# Side-chain swaps in a minibinder for a PqqD family peptide chaperone

The target was an HPr-rel-A system PqqD family peptide chaperone from Bacteroidota, or possibly one domain of it. The binder was an 80-residue miniprotein. Every structure and outcome here was predicted, and none came from a binding measurement.

Target sequence: MKLKPNIATSEAGFVFNPATGDSFAASPLAAEILALLRAGEPAAGIVAQLLARYDVSESQLRRDLDDFLAQLHSFQLLESAA

Starting binder: SSEEEEERERLIREIMDELHDLVMELMKEYLPPEPEGEEESLTRDFFSVRDFMRYMRRRGNEEDAERLERLLRRLRRLLQ

In silico complex, binder last:
Amino acid sequence: MKLKPNIATSEAGFVFNPATGDSFAASPLAAEILALLRAGEPAAGIVAQLLARYDVSESQLRRDLDDFLAQLHSFQLLESAA
Amino acid sequence: SSEEEEERERLIREIMDELHDLVMELMKEYLPPEPEGEEESLTRDFFSVRDFMRYMRRRGNEEDAERLERLLRRLRRLLQ
Repeated sequence: MKLKPNIATSEAGFVFNPATGDSFAASPLAAEILALLRAGEPAAGIVAQLLARYDVSESQLRRDLDDFLAQLHSFQLLESAA
Repeated sequence: SSEEEEERERLIREIMDELHDLVMELMKEYLPPEPEGEEESLTRDFFSVRDFMRYMRRRGNEEDAERLERLLRRLRRLLQ
């Protein structure tokens, strides 16, 4: 799971897709996940890092991450190489 | 030149940071607070700026939507 290479992102969490012209804004938590995705972290690694830093339920985090990844895919932000 | 390319990249970063700050500030001002007792969700933490501008315009906040649109136009020109 990786962001497409042409997606412009800021550290704070602004996202621009030049291929579609769409823009998105992320809260600090979502921005952190986006940075991990750009670095090539697999989903399990993202979950492990967030559980180590935040007091959240693992089951809720996995569900929220799955929903977030599906959302990124629907906006054509994810590279489909696999 | 190398100096011109570095300046463009700097401007892109500055505009993207400004856009993000403005969107987050407007979200706090114009979106309702989360329902009582509900935990935060990642799907509420990532959203389309176009949909947010549409929401603001429907609520009569044309001036703030235009502020966002002007910054987006600048960003698009720099990324062409």

The target's site combined strands bearing Phe14, Phe16 and Phe24 with a helical surface including Leu29, Ile33, Phe68 and Phe75. The binder's short strand, residues 46 to 48, paired with the target's edge strand around Ala25. The binder's preceding loop reached the helical surface, while its three helices gathered around the target's strands. Each round applied swaps to the baseline, the best binder up to that point.

## Round 1: Asp45Pro + Phe46Leu

The Asp45Pro + Phe46Leu variant was predicted to enhance affinity and became the baseline. In the binder's loop, Pro45 gave up aspartate's side-chain hydrogen bond to target Ser27, kept the backbone one, and gained contact with target Phe68. In the strand, Leu46 no longer reached target Leu34, Leu72 or Leu77 but still met Phe24, Ala26, Phe68 and Phe75. Proline may have stiffened the approach to the strand, though neither swap was tested alone.

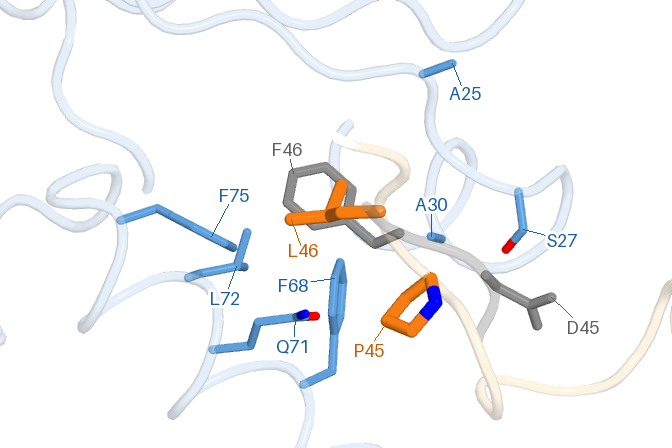
Phe46Leu and Asp45Pro near target Ser27, Phe68 and Phe75, with old side chains gray, new ones orange and target residues blue. Throughout, dashed lines are the polar contacts of just the one model drawn; the text follows the consensus of the predictions, so the two can differ.

## Round 2: Met16His + Leu42Tyr

Set against the baseline, Met16His + Leu42Tyr was predicted to be a far weaker binder, and no reliable complex emerged. Met16, in the binder's first helix, had rested on target Ala8, Thr9, Ser10 and Phe14. The loop's Leu42 had nestled among target Leu29, Ala30, Ile33 and Asp64. Both swaps put rigid rings with polar groups in place of nonpolar chains, a plausible misfit at either site.

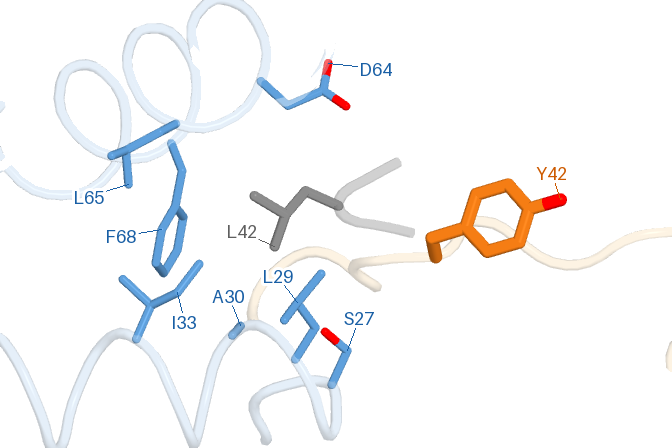
Leu42Tyr, laid onto the earlier design's pose, near target Leu29, Ile33 and Asp64.

## Round 3: Glu6Arg + Ser48Ile

Adding Glu6Arg + Ser48Ile was expected to make binding tighter, and both swaps were carried forward. Binder position 6, in the first helix, made no lasting target contact before or after. In the strand, serine had touched only target Phe24, whereas Ile48 also reached Phe75. A branched, strand-favoring side chain bridging these rings was the likelier source of the gain, although arginine could have contributed indirectly.

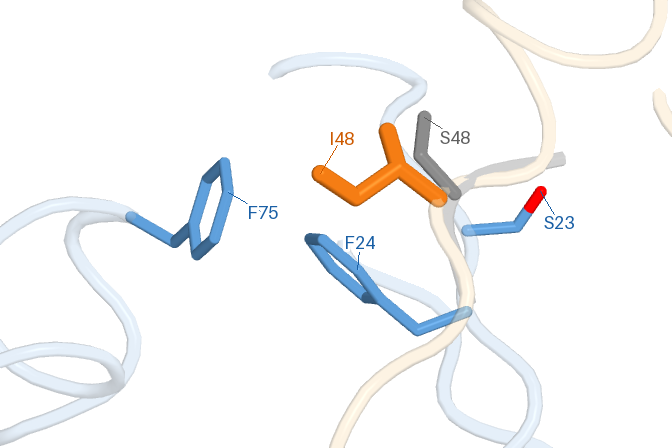
Ser48Ile beside target Phe24 and Phe75.

## Round 4: Glu39Phe + Ile48Gln + Leu79Glu

With Glu39Phe + Ile48Gln + Leu79Glu, predicted binding weakened sharply. The binder loop's Phe39 found no stable partner, and Gln48 kept target Phe24 but lost Phe75. In the third helix, Glu79 kept target Phe16 but lost Pro18. Polar groups on these two nonpolar patches probably cost both packing and hydration.

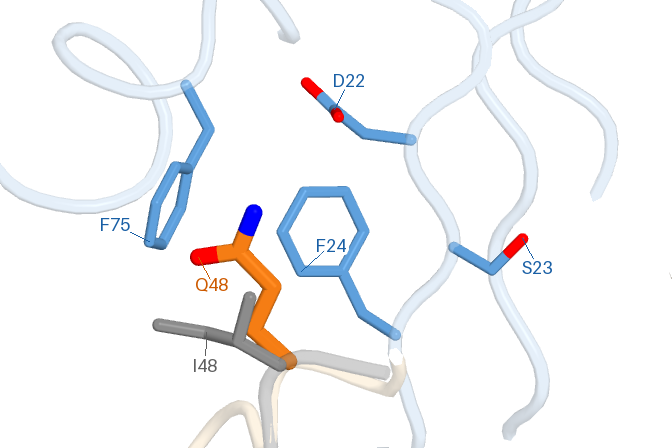
Ile48Gln near target Phe24 and Phe75.

## Round 5: Val49Ser + Leu72Ile

Carrying Val49Ser + Leu72Ile, the binder was predicted to engage the target far less readily. Val49, in its second helix, had contacted target Ser23 and Phe24 and made a backbone hydrogen bond to Ser23; serine merely grazed Asp22. In the third helix, Ile72 kept target Phe16 but lost Phe14. Binder Leu46 also lost much of its packing, suggesting that the strand had slipped.

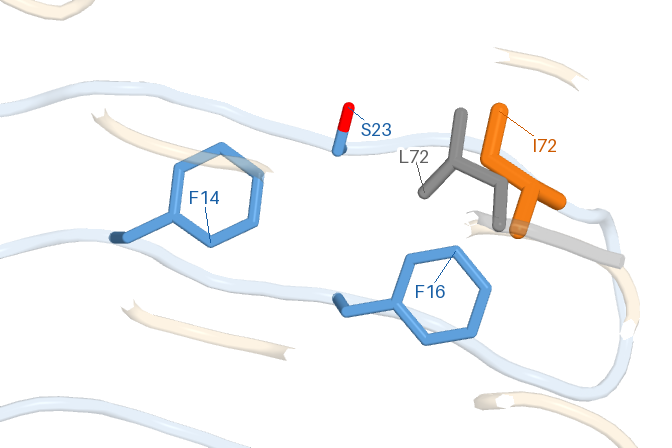
Leu72Ile near target Phe14, Phe16 and Ser23.

## Round 6: Met24Trp + Pro45Phe + Phe47Met

The computed binding of Met24Trp + Pro45Phe + Phe47Met fell far short of the baseline, with no trustworthy pose. Met24, in the binder's first helix, had only brushed target Ala25, while Pro45 and Phe47 had made backbone hydrogen bonds to target Ser27 and Ala25. Added bulk or the loss of proline's rigidity may have upset this pairing.

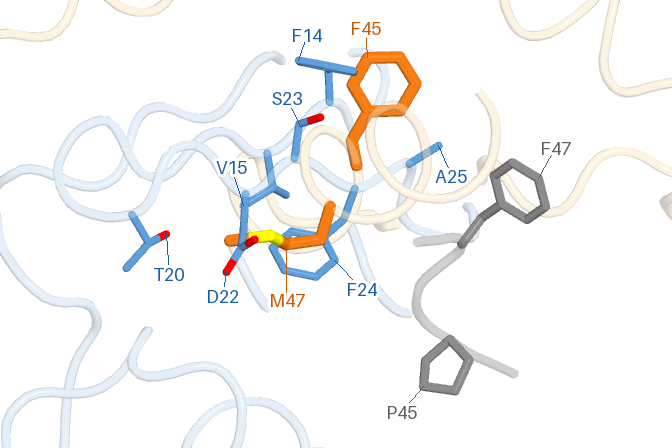
Phe47Met and Pro45Phe, laid onto the earlier design's pose, near target Ser23, Phe24 and Ala25.

## Round 7: Met16His + Leu19Ile + Leu72Phe

Met16His + Leu19Ile + Leu72Phe was predicted to reduce affinity greatly, again without a dependable pose. All three original binder side chains had converged on target Phe14, so the swaps reshaped much of its nonpolar surroundings at once. Met16His had also featured in round 2, making it a suspect, though it was never isolated.

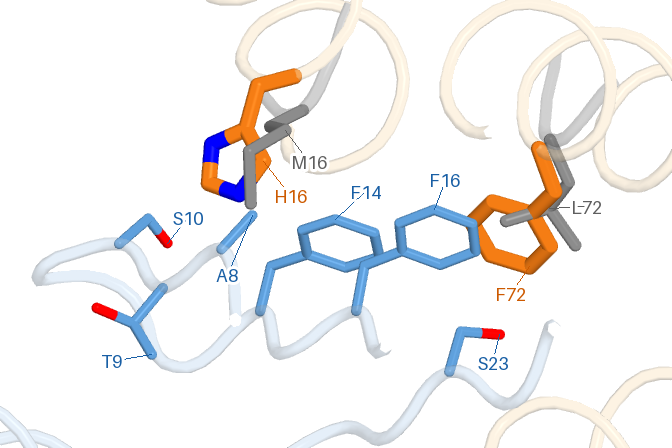
Met16His and Leu72Phe near target Ser10, Phe14 and Phe16.

## Round 8: Arg76Lys + Leu79His

Compared with the baseline, Arg76Lys + Leu79His was a weaker binder in the prediction. Arg76, in the binder's third helix, had hydrogen-bonded to the backbone of target Pro18 and Ala19; lysine kept only the contact with Phe16. His79 touched target Phe16 and Pro18 as leucine had, but its polar ring may have suited them less well.

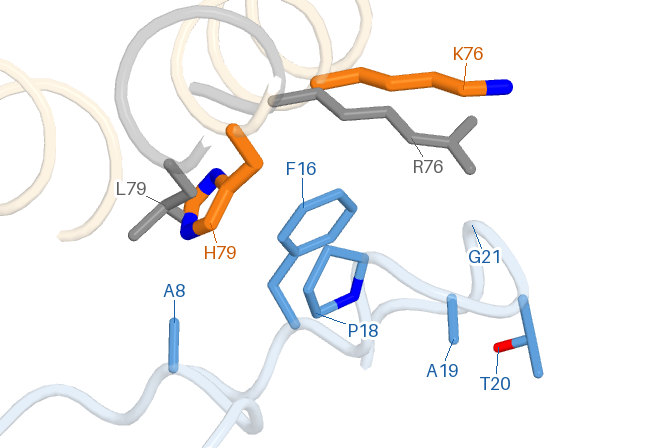
Arg76Lys and Leu79His near target Phe16, Pro18 and Ala19.

## Round 9: Leu42Ile + Leu75Phe + Leu79Ala

Introducing Leu42Ile + Leu75Phe + Leu79Ala was expected to make binding much weaker. Binder Ile42 lost target Ala30 and Ile33, and Ala79 lost steady contact altogether. The binder's new Phe75 reached target Phe14 as well as Phe16, but binder Leu72 lost both rings, perhaps crowded out by its larger neighbor.

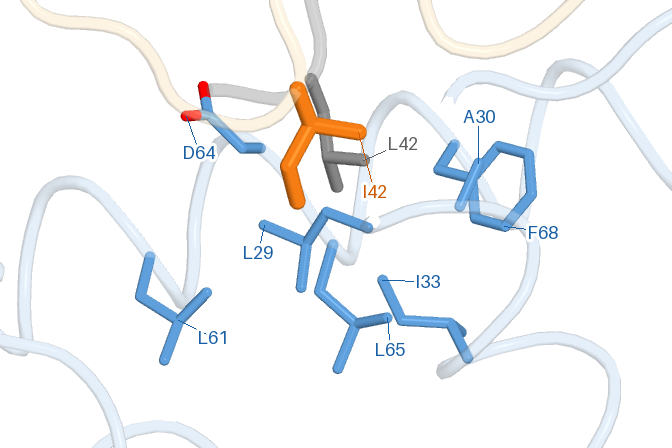
Leu42Ile near target Leu29, Ala30, Ile33 and Asp64.

## Round 10: Leu19Met + Glu39Asp + Leu46Lys

With Leu19Met + Glu39Asp + Leu46Lys, modelled binding dropped steeply. Binder Met19 still met target Phe14, and position 39 lost only a glancing contact. Lys46 made a backbone hydrogen bond to target Ala25 but abandoned all of leucine's packing, including that against Phe24, Phe68 and Phe75. The cost of burying a charge in this aromatic pocket was the likeliest explanation.

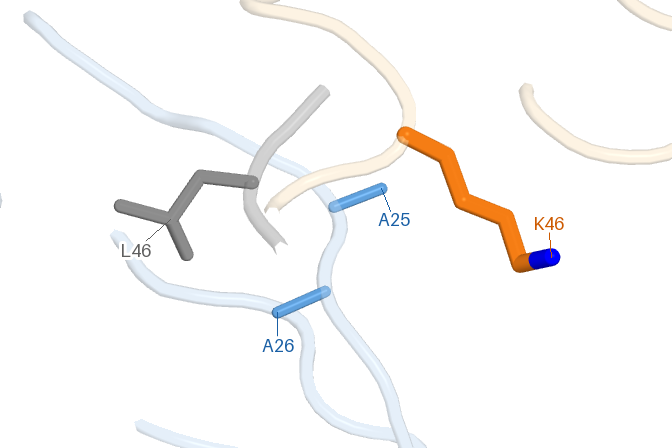
Leu46Lys near target Ala25 and Ala26, with the old binder laid onto the new pose.

## Round 11: Val23Pro + Leu72Met

Given Val23Pro + Leu72Met, the binder was predicted to take up the target much less readily. Its Val23 had touched the target only lightly, but proline lacks a backbone hydrogen-bond donor and could have distorted the first helix. Binder Met72 traded leucine's packing on target Phe14 and Phe16 for faint contacts with Phe16, Gly21 and Ser23.

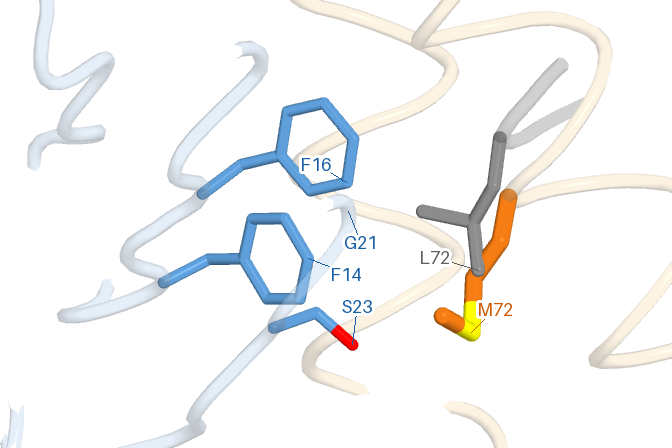
Leu72Met near target Phe14, Phe16, Gly21 and Ser23.

## Round 12: Leu75Met + Arg76Thr

The predicted binding of Leu75Met + Arg76Thr roughly matched the baseline, which was retained. Binder Met75 preserved the nonpolar contact with target Phe16. Thr76 only skimmed that ring and lost arginine's hydrogen bonds to the target backbone. Those bonds therefore seemed dispensable, casting more suspicion on Leu79His in round 8.

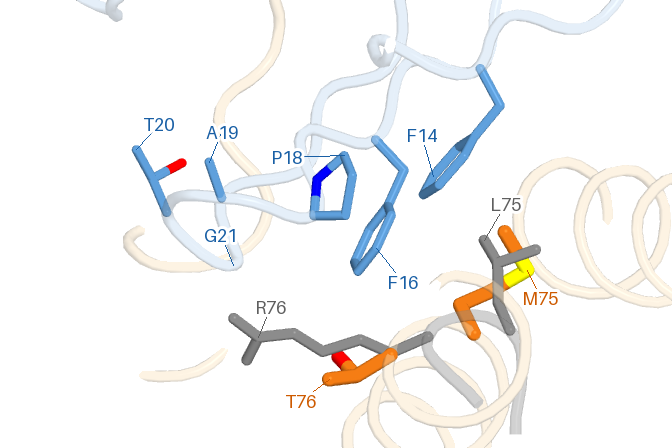
Arg76Thr and Leu75Met near target Phe16, Pro18 and Ala19.

## Round 13: Leu19Ile + Leu42Met

Leu19Ile + Leu42Met was computed to reduce affinity. Binder Ile19 stayed on target Phe14, although binder Leu72 lost that ring. Met42 reached target Leu61 but gave up Ala30 and Ile33. Both swaps kept a nonpolar character, so shape seemed to matter as well.

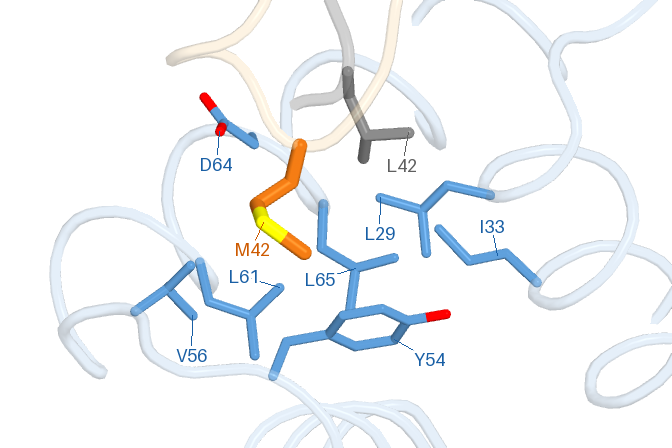
Leu42Met near target Leu29, Ile33, Leu61 and Asp64.

## Round 14: His20Phe + Arg76Gly

His20Phe + Arg76Gly was predicted to be about equivalent to the baseline and was not kept. In the binder's first helix, Phe20 lost histidine's hydrogen bond to the target's Ala12 backbone but spread onto Gly13 and Ala25, possibly an even trade. Removing the side chain at binder position 76 again suggested that arginine contributed little.

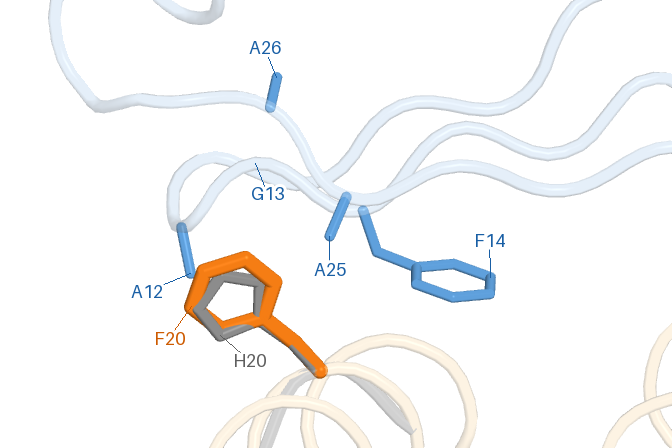
His20Phe near target Ala12, Gly13, Phe14 and Ala25.

## Round 15: Leu19Met + Arg44Lys

Adding Leu19Met + Arg44Lys was expected to loosen binding. The binder loop's Lys44, like arginine, hardly met the target, and Met19 remained on target Phe14. However, binder His20 and Leu72 both lost that ring, hinting that Leu19 helped arrange the packing around it.

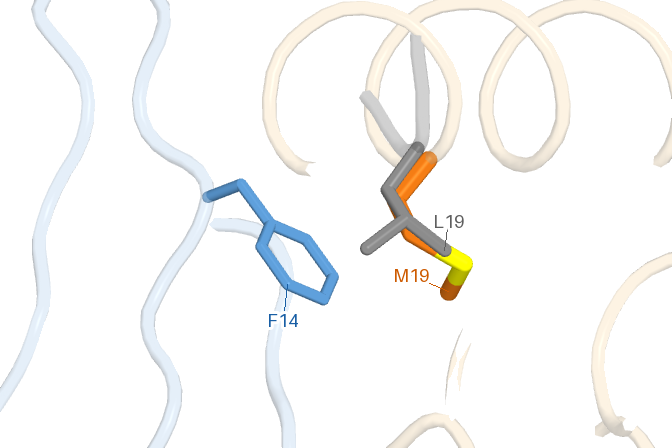
Leu19Met beside target Phe14.

## Round 16: Leu19Phe + Leu79Asn

With Leu19Phe + Leu79Asn, predicted binding weakened greatly. Binder Phe19 added contact with target Ser23, but binder Leu72 again lost target Phe14. Asn79 kept target Pro18 and lost Phe16. Together the swaps appeared to disturb the nonpolar cover over both target rings.

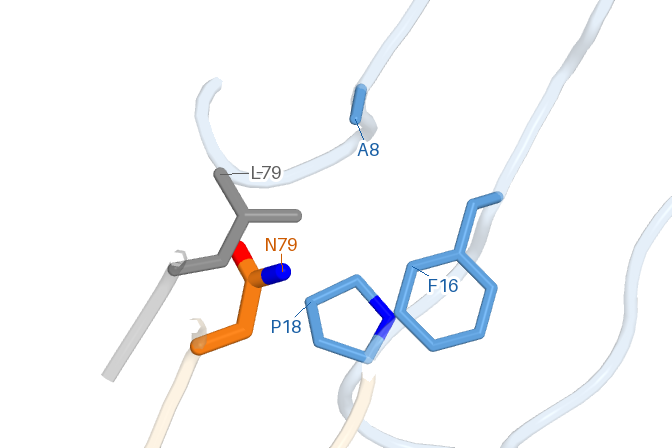
Leu79Asn near target Phe16 and Pro18.

## Round 17: His20Gln + Ser41Phe + Leu42Phe

Bearing His20Gln + Ser41Phe + Leu42Phe, the binder was predicted to bind less readily. Its Gln20 added hydrogen bonds to the target backbone, and the loop's Phe41 gained packing on target Leu29, Tyr54, Val56 and Leu61. Phe42 exchanged target Ala30 for Leu65. Binder Leu72 lost target Phe16 and Arg76 lost its hydrogen bonds, but with so much gained, the contacts did not clearly explain the decline.

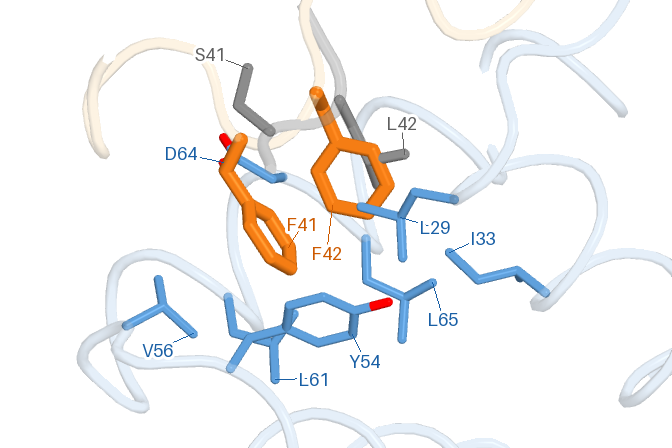
Leu42Phe and Ser41Phe near target Leu29, Ile33, Tyr54 and Leu61.

## Round 18: Glu38Phe + Phe47Leu + Arg76Ala

In predicted binding, Glu38Phe + Phe47Leu + Arg76Ala outperformed the baseline and replaced it. The binder loop's Phe38 settled on target Ser27 and Pro28, where glutamate had found no steady partner. Leu47 preserved both the packing and the backbone hydrogen bond with target Ala25. Helix-favoring Ala76 gave up arginine's hydrogen bonds. An aromatic ring against proline was a plausible gain, but the credit could not be divided.

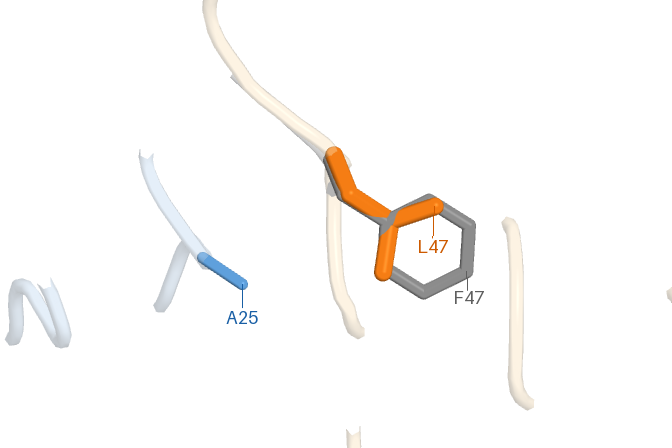
Phe47Leu beside target Ala25.

## Round 19: Leu42Phe + Ile48Thr

Against the new baseline, Leu42Phe + Ile48Thr was predicted to be a much weaker binder. Binder Phe42 exchanged target Ala30 for Phe68, and Phe38 moved from target Ser27 and Pro28 to Leu29, Val56 and Leu61, suggesting a rearranged loop. Thr48 lost target Phe75, as glutamine had, so branching alone seemed insufficient there.

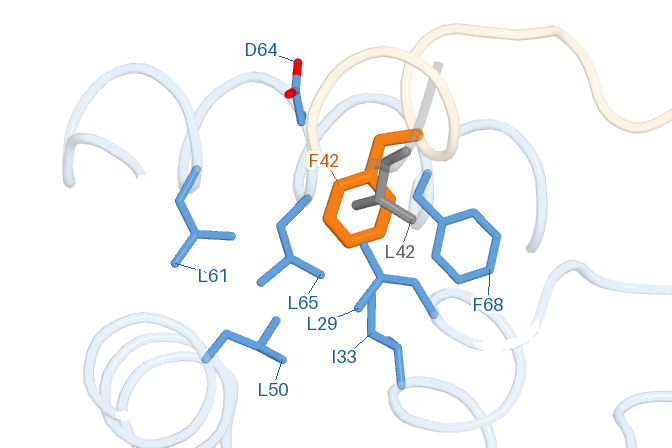
Leu42Phe near target Leu29, Ile33, Asp64 and Phe68.

## The resulting design

The best design came from round 18 and carried Glu6Arg + Glu38Phe + Asp45Pro + Phe46Leu + Phe47Leu + Ser48Ile + Arg76Ala. It was predicted to bind far better than the starting binder, with a confidently modelled interface.

Final binder: SSEEERERERLIREIMDELHDLVMELMKEYLPPEPEGFEESLTRPLLIVRDFMRYMRRRGNEEDAERLERLLRRLARLLQ

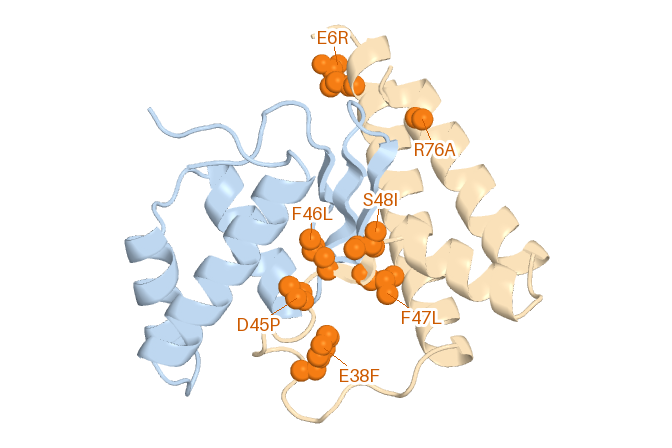
The final complex, with the target pale blue, the binder pale orange and side chains that differ from the start as orange spheres.

## What this target wants from a binder

Because swaps always came in groups, preferences at single positions remain inferences. The predictions favored backbone pairing of binder Pro45, Leu47 and Val49 with target Ser27, Ala25 and Ser23, backed by nonpolar side chains. Binder Leu46 suited the pocket lined by target Phe24 and Phe68, and Ile48 bridged target Phe24 and Phe75. Binder Arg50 formed a salt bridge with target Asp22 but was never varied.

Around target Phe14 and Phe16, the predictions favored binder Met16, Leu19, Leu72 and Leu79, with leucine or methionine at 75. Against target Leu29, Ala30 and Ile33, they favored binder Leu42. Every variant replacing Met16 or the leucine at 19, 42, 72 or 79 fared worse, even with a similar side chain. Binder position 76 accepted small residues, position 20 tolerated phenylalanine, and Phe38 offered extra contact with target Pro28.

The predictions argued against polar or charged side chains at binder positions 16, 46, 48, 49 and 79, against aromatic rings at 19, 42 and 72, and against proline within the first helix. They rewarded a close nonpolar fit around an intact strand pairing more consistently than added contacts or side-chain hydrogen bonds.